Researcher: What surface of the target does the binder cover?

Modeller: The binder, a nanobody, lies across helices and neighbouring loops of 4-hydroxyphenylacetate 3-monooxygenase from Actinomycetes, where hydrophobic side chains mix with acidic ones. All structures and outcomes here are computed predictions, untested by experiment.

Researcher: The target sequence, possibly one domain of the enzyme, is: MSTTATRLRLSTADGAEVEVAPTHLVVAGYTGRDQEAVRHHIDELAAIGVPEPETIPAFYPLDVDRLTTGDEVEVGGSATSGEVEPVLIRANGTYYLTVGSDHTDREMETVGIQLSKAACPKPIATTVIELGDPPALVDWDAIVVRSWVDDELYQEGTLASMLPITQVLAEWDQIGGTGDVALVLFGGTKPLLDGTFRYGRDWRMQLEVPGHAPIELAYTVSVTTPGRSS

The starting binder is: QVQLAETGGGLVQPGGARTLSCAASESLGFFLLLGWYRQAPGKPRELVAEITKDGQTRYGDSLKGRFTISRDNAANTVNLQMNNLAPEDTALYYCNAKRLVSDDLVEYWGQGTQVTVSS

Modelled complex:
């Protein structure tokens, strides 16, 4: 199988520009900090018929062409929604932190999680914080993530309840065997404030590290009609 | 968001029957588990019946045979047929739906409908 690299132009907060060419895209799930509570939760879901993931955290490798830095996300259905996530980029001998959206087709999710995540592009912000190598973990527990759909607050919370994304990456490297490949990792999301998906058009995501300007991502959703280019 | 609306409550004579209906604002196909619960004054809320996405049912103690849960995908409702009602069945009956939202099982509750069996 041929692998297509996706070229991304990124900017650090001080204005330096970098180009990265990731070949791997991985979305993580079940990344709650209290992993014993996560395992208990998975057992409860299994009792009502939800299959257990192969690993905890769960990992969903996607085609890297699902990444986008554009401001439009084309989808095939009306029941799609975003999820704000911290994003770690490994490339060029260093690591970068930014924000992304795990935009997902919720109708296809009733068929399969891997398929549902593959159905939608994964937008990321182009503003990044360079962490170095080894990555210098910023004050993770104090990082705040937010999302809005159609200008209404949808998610808000600190990453204190989530595994540090460098730990999530370490788990993936152990299981996936990808080593030093250029990779983009989505580190999981916070619960929805209302506990209900919203299928809106205008999405904003924010990741705020203390001492840094907030990293922002905005995109619109458009539904692709068969036989048309948009 | 998800809204559940119960109908069919009211006053029933002992030995009588009643069908409760719960209309959901989203397709029933999005929910892993749909069910009915009840709460009598001063007592904890208890399971009456639940039905899985693939049609498997579970009932509260001593209710199987008298109560039947079903789903009507065309009407987008989950229904509870109650037969041979007794004063002990007097309670506020709630519709419940459970959906996997990302990694979490999220519950949605209706406002409830009162069933009162005369003594």
């Amino acid at each position: 199988m041929s692998t297509t690299a996706t070229r991304l132009r990124l900017s650090t907060a001080d204005g330096a520009e970098v180009e990265v060419a990731p070949t791997h895209l991985v979305v993580a799930g079940y990344t709650g900090r209290d992993q014993e509570a996560v395992r208990h939760h998975i057992d409860e879901l299994a009792a009502i018929g939800v299959p257990e993931p192969e690993t905890i955290p769960a990992f969903y490798p996607l085609d890297v062409d699902r990444l986008t830095t554009g401001d439009e996300v084309e989808v095939g259905g009306s029941a799609t929604s975003g999820e704000v996530e911290p994003v770690l980029i490994r490339a060029n001998g260093t690591y970068y932190l930014t924000v992304g959206s795990d935009h997902t087709d919720r109708e296809m999710e009733t068929v399969g999680i891997q398929l549902s995540k593959a159905a939608c592009p994964k937008p990321i912000a182009t503003t990044v914080i360079e962490l170095g190598d080894p990555p210098a973990l910023v004050d993770w527990d104090a990082i705040v993530v937010r999302s809005w759909v159609d200008d209404e607050l949808y998610q808000e919370g600190t990453l204190a309840s989530m595994l540090p994304i460098t730990q999530v990456l370490a788990e993936w490297d152990q299981i996936g065997g990808t080593g030093d490949v250029a990779l983009v990792l989505f580190g999981g999301t916070k619960p929805l404030l209302d506990g209900t998906f919203r299928y809106g058009r205008d999405w904003r995501m924010q990741l705020e590290v203390p001492g840094h300007a907030p990293i922002e991502l905005a995109y619109t959703v458009s539904v692709t009609t068969p036989g048309r280019s948009s | 968001q998800v809204q559940l609306a119960e109908t069919g409550g009211g006053l029933v004579q002992p030995g009588g029957a009643r069908t409760l209906s719960c209309a959901a604002s989203e397709s029933l196909g999005f929910f892993l588990l749909l069910g009915w619960y009840r709460q009598a004054p001063g007592k904890p809320r208890e399971l009456v019946a639940e039905i899985t996405k693939d049609g498997q049912t579970r009932y509260g103690d001593s209710l199987k045979g008298r109560f039947t849960i079903s789903r009507d995908n065309a009407a987008n409702t989950v229904n509870l047929q109650m037969n041979n009602l007794a004063p002990e069945d007097t309670a506020l009956y709630y519709c419940n739906a459970k959906r996997l939202v990302s990694d979490d099982l999220v519950e949605y509750w209706g406002q409830g409908t009162q069933v009162t069996v005369s003594s």

Numbering is sequential along each chain, without an antibody scheme. Each round is compared with the baseline, the best design so far. Binder E26, in CDR1, only grazes target Y199. Could E26→W give a tighter hold?

Modeller: No, the predicted hold is far looser, with no reliable pose. The faint original contact doesn't explain so large a loss.

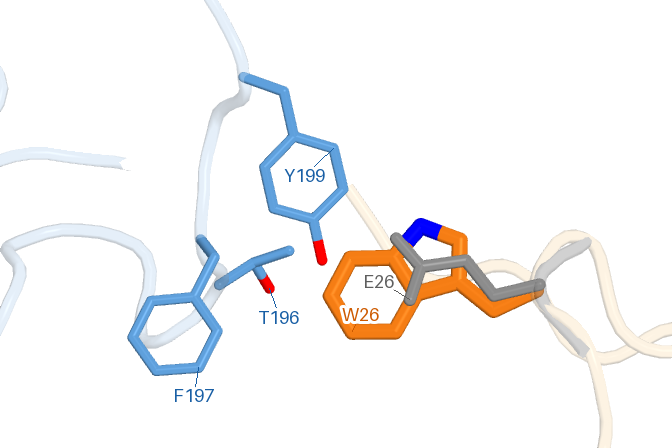
E26→W overlaid on the baseline pose near target T196, F197 and Y199, with the old side chain gray, the new one orange and target residues blue. These views use one predicted model apiece and draw its polar contacts as dashes; the text goes by what most predictions agree on, which may be fewer bonds.

Researcher: Binder F30, also in CDR1, rests against target E107 and T110. Following F30→E, how does binding compare?

Modeller: It is predicted to be much worse, and no convincing complex forms. Swapping a ring for a carboxylate probably costs packing and brings repulsion from target E107.

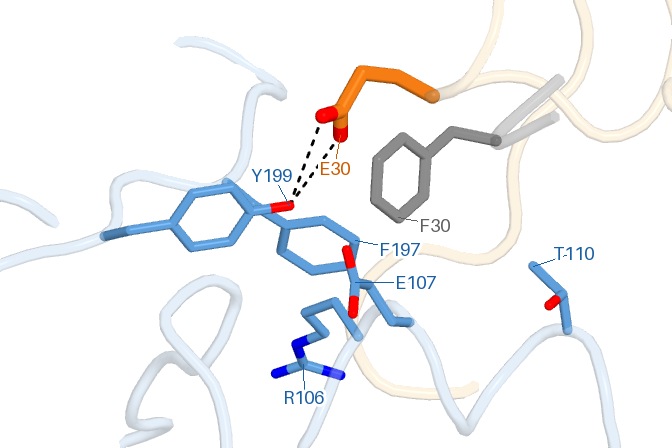
F30→E with target R106, E107 and T110.

Researcher: In CDR3, L100 touches target L45, while D103 lies against target Y30 and hydrogen-bonds to its backbone and to target H41. Does L100→K + D103→E tend to improve or spoil binding?

Modeller: It improves predicted binding, and the pair enters the baseline. K100 touches target L45 and V50. E103 keeps the Y30 bond and reaches target G29, though the H41 bond goes. Binder L32 also meets target I48. Longer side chains may fill the site better, but neither substitution can take sole credit.

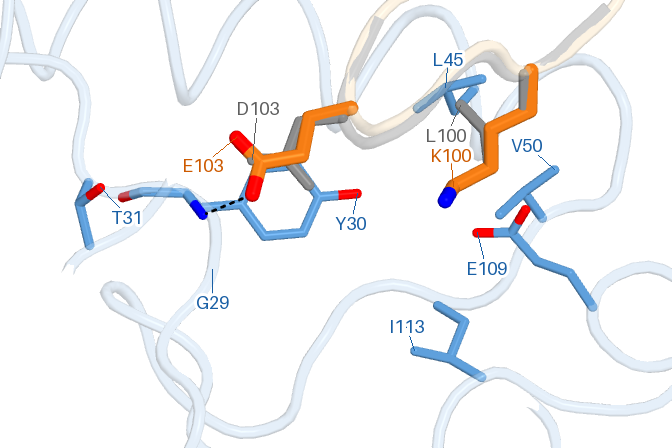
L100→K + D103→E with target G29, Y30, L45, V50 and E109.

Researcher: That E103 contacts target G29 and Y30. Is E103→M likely to strengthen binding?

Modeller: No, the prediction is far weaker, without a dependable pose. Methionine cannot reproduce the carboxylate's hydrogen bond to the target backbone, which may contribute.

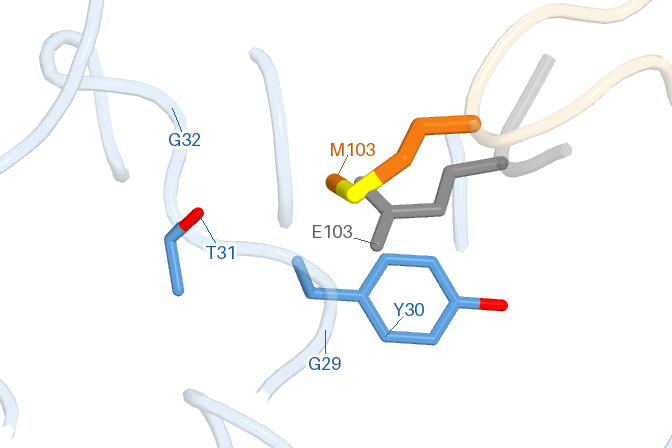
E103→M with target G29, Y30 and T31.

Researcher: Binder L105, in CDR3, sits against target L45 and I48. Would L105→A leave it binding any differently?

Modeller: Yes, much more strongly in the prediction, so A105 joins the baseline. Alanine nestles against target E44 and L45. Binder K98 gains contact with target I48, and binder L32 and K53 with target T110. Binder L32, V101 and E103 lose target V50, L192 and G29 respectively. The smaller side chain plausibly lets the nanobody settle differently against the helix.

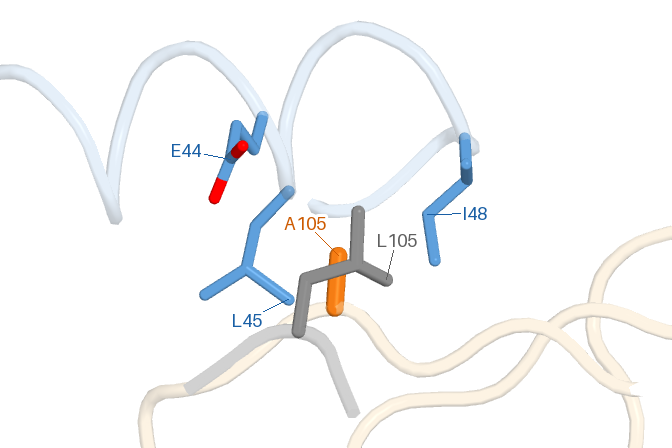
L105→A with target E44, L45 and I48.

Researcher: In CDR3, R99 now only brushes target I48, F197 and Y199, while V101 leans on F197. Which binds more tightly, the baseline or R99→P + V101→I?

Modeller: The baseline, by a wide predicted margin; the variant finds no credible pose. Proline could distort the loop, or isoleucine could crowd target F197.

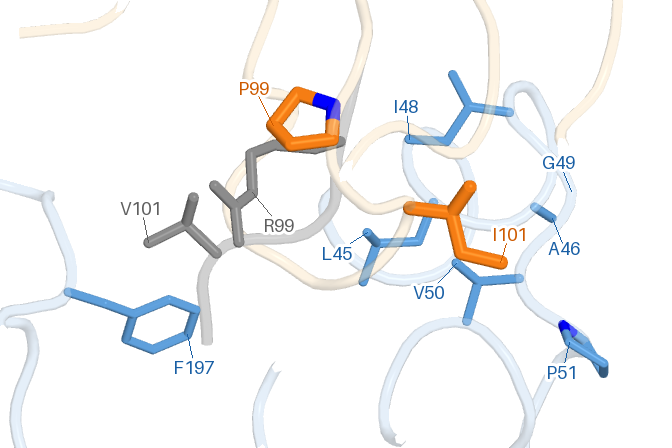
R99→P + V101→I overlaid on the baseline pose near target L45, I48, V50 and F197.

Researcher: With those same contacts to start from, could R99→M + V101→W tighten the hold?

Modeller: No, the modelled hold is far looser, again with no settled placement. Tryptophan may be too large for valine's space, though losing the arginine could also matter.

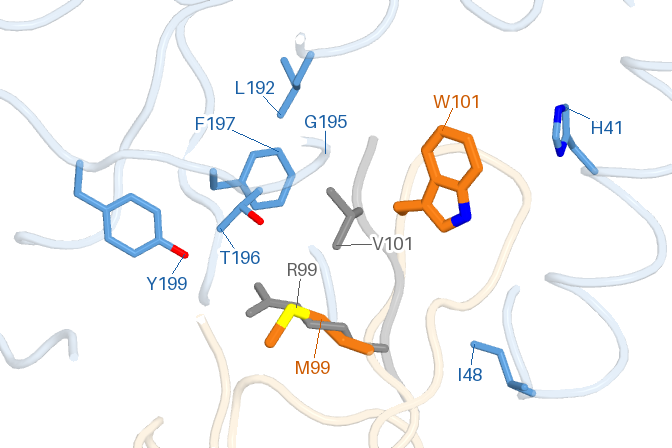
R99→M + V101→W overlaid on the baseline pose near target I48, L192, F197 and Y199.

Researcher: Binder F30 now touches target A79, R106 and E107, and E103 still bonds to target Y30. Following F30→L + E103→I, how does binding compare?

Modeller: It is predicted to be comparable, so the baseline stays. L30 keeps target R106 and E107. I103 lies against target Y30 and H41, bonding to H41 through its own backbone, and binder A105 reaches target I48. These contacts may offset the lost Y30 bond. An acid at 103 is therefore not indispensable, and the methionine result probably involves shape too.

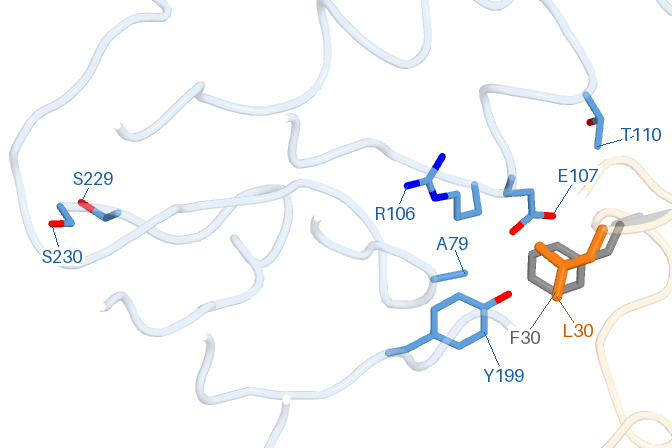
F30→L, from F30→L + E103→I, with target A79, R106 and E107.

Researcher: Binder K98, in CDR3, contacts target I48, and R99 skims target I48, F197 and Y199. Does K98→M + R99→D improve or spoil binding?

Modeller: It badly spoils predicted binding, leaving no trustworthy pose. Trading two positive charges for a neutral and a negative one may suit this acid-bearing surface poorly.

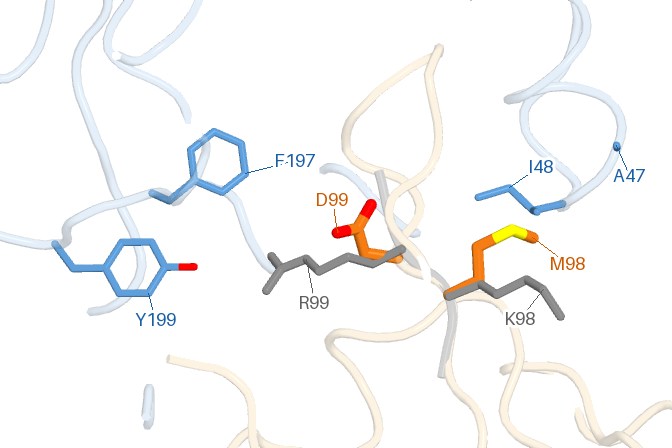
K98→M + R99→D overlaid on the baseline pose near target I48, F197 and Y199.

Researcher: Binder D104, in CDR3, hydrogen-bonds to target H41. Is D104→Q likely to strengthen binding?

Modeller: No, it is predicted to be neutral and isn't kept. Glutamine rests against H41 without the bond, and binder E103 regains target G29. Neither the charge nor that bond seems essential.

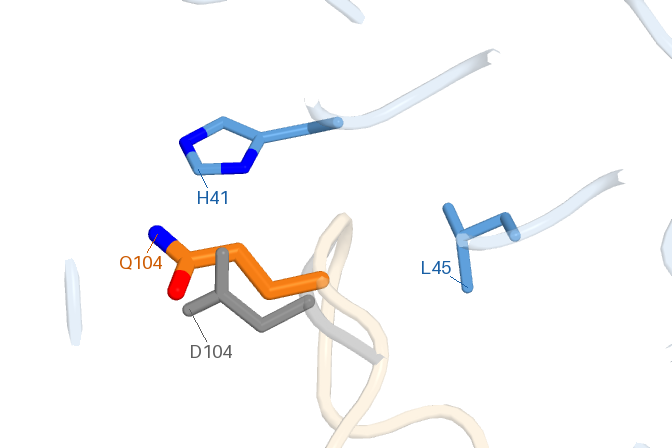
D104→Q with target H41 and L45.

Researcher: In CDR1, S27 has no lasting target contact, and the binder's G29 bonds through its backbone to target T110. Would S27→N + G29→T change binding?

Modeller: No, the prediction is essentially the same, and the baseline stands. N27 makes no steady contact, while T29 only grazes target E107 and T110. The lost backbone bond apparently contributes little.

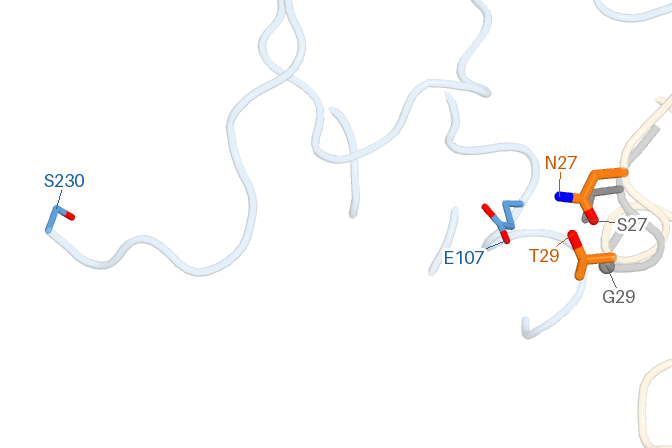
S27→N + G29→T with target E107 and S230.

Researcher: Binder F30 contacts target A79, R106 and E107, and D104 bonds to target H41. Which binds more tightly, the baseline or F30→N + D104→Y?

Modeller: The baseline is predicted to be far tighter. N30 leaves that patch and merely brushes target Y199. Y104 lies against target H41 and P191. Binder V101 gains target L192 and G195, and binder Y108 gains target T196, but binder K100 loses target I113. Lost packing at position 30 is a plausible cause, although the bulky tyrosine may share responsibility.

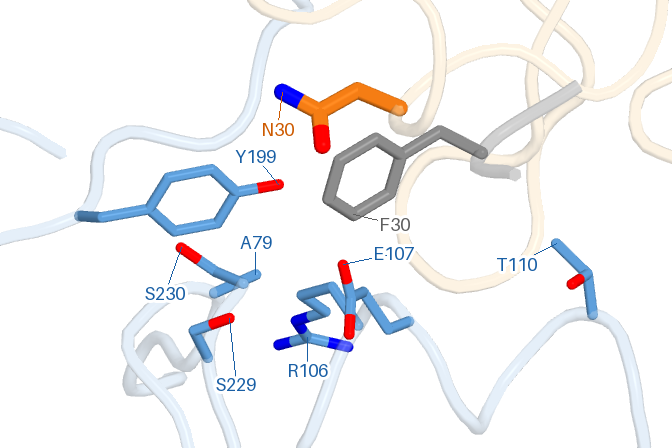
F30→N, from F30→N + D104→Y, with target A79, R106, E107 and Y199.

Researcher: Binder S27 makes no steady contact. Could S27→N alone give a tighter hold?

Modeller: No, the predicted hold stays similar, and serine remains. Asparagine doesn't engage the target either, which probably explains the tolerance.

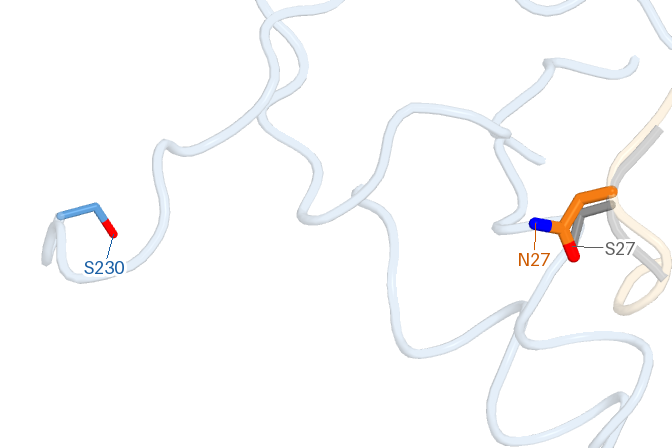
S27→N with target S230.

Researcher: Binder F30 sits on target A79, R106 and E107, and V101 on target F197. Following F30→Y + V101→H, how does binding compare?

Modeller: It is predicted to be far worse, with no well-defined pose. Both substitutions add polarity and size at hydrophobic contacts, so either could be responsible.

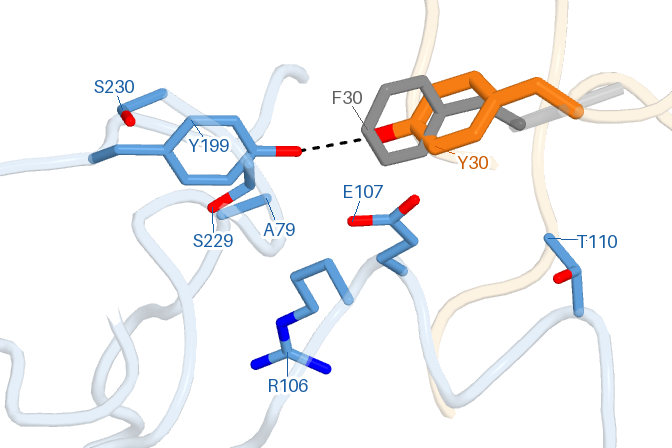
F30→Y, from F30→Y + V101→H, with target A79, R106 and E107.

Researcher: Binder K98 touches target I48, and S102, in CDR3, lightly meets target E83, T189 and F197. Does K98→E + S102→Y improve or spoil binding?

Modeller: It severely spoils predicted binding, and no reliable complex emerges. The charge reversal may be unfavorable near target acids, or tyrosine may overfill serine's space.

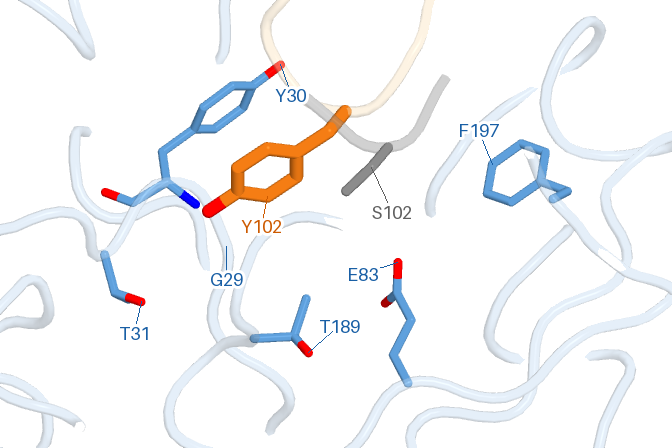
S102→Y, from K98→E + S102→Y, overlaid on the baseline pose near target Y30, E83, T189 and F197.

Researcher: The binder's G29 has its backbone bond to target T110, and D104 its bond to target H41. Is G29→R + D104→E likely to strengthen binding?

Modeller: Yes, predicted binding improves, and both enter the baseline. R29 lies against target E107 and forms a salt bridge with it. E104 rests on target H41, and binder E103 regains target G29. Since glutamine at 104 makes similar contacts without benefit, the salt bridge is the likelier explanation, though arginine is never tried alone.

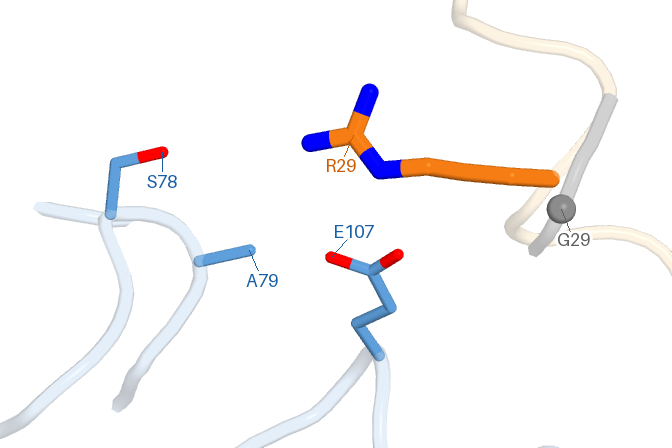
G29→R, from G29→R + D104→E, with target S78, A79 and E107.

Researcher: Which design is best overall?

Modeller: The one carrying G29→R + L100→K + D103→E + D104→E + L105→A. It is predicted to bind far better than the start, with a confidently modelled interface. Its sequence is: QVQLAETGGGLVQPGGARTLSCAASESLRFFLLLGWYRQAPGKPRELVAEITKDGQTRYGDSLKGRFTISRDNAANTVNLQMNNLAPEDTALYYCNAKRKVSEEAVEYWGQGTQVTVSS

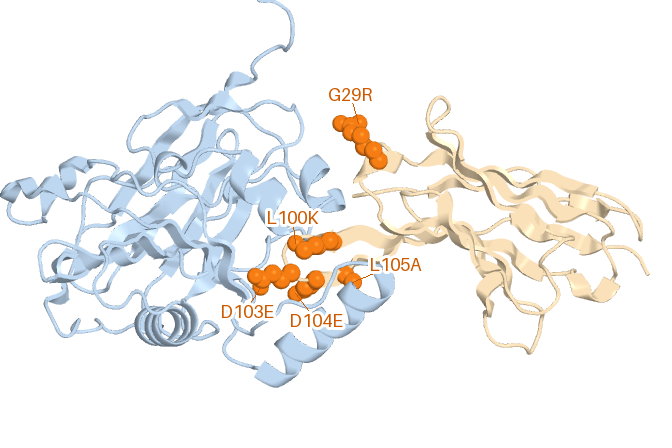
The final complex, with the target pale blue, the binder pale orange and side chains that differ from the start as orange spheres.

Researcher: What does this target want from a binder?

Modeller: The predictions favor close packing from CDR3 and CDR1, supported by positive charges facing target acids. Binder R29 pairs with target E107. Binder K100 pairs with target E109 while its hydrocarbon stem lies against target L45, V50 and I113. Position 105 favors small alanine over leucine against target E44 and L45, the clearest single gain.

Binder position 30 suits phenylalanine, or apparently leucine, against target R106 and E107. Binder V101 covers target F197, S102 bonds to target E83, and E103 bonds to the backbone of target Y30. Binder L32 and K98 contact target I48, while L32 and K53 contact target T110. Position 27 tolerates asparagine, and 104 accepts aspartate, glutamate or glutamine beside target H41.

The predictions argue against tryptophan at 26, glutamate at 30 and methionine at 103. They also discourage removing the positive charges at 98 and 99, enlarging 101 or 102, and adding polarity at 30, though those warnings rest on paired substitutions.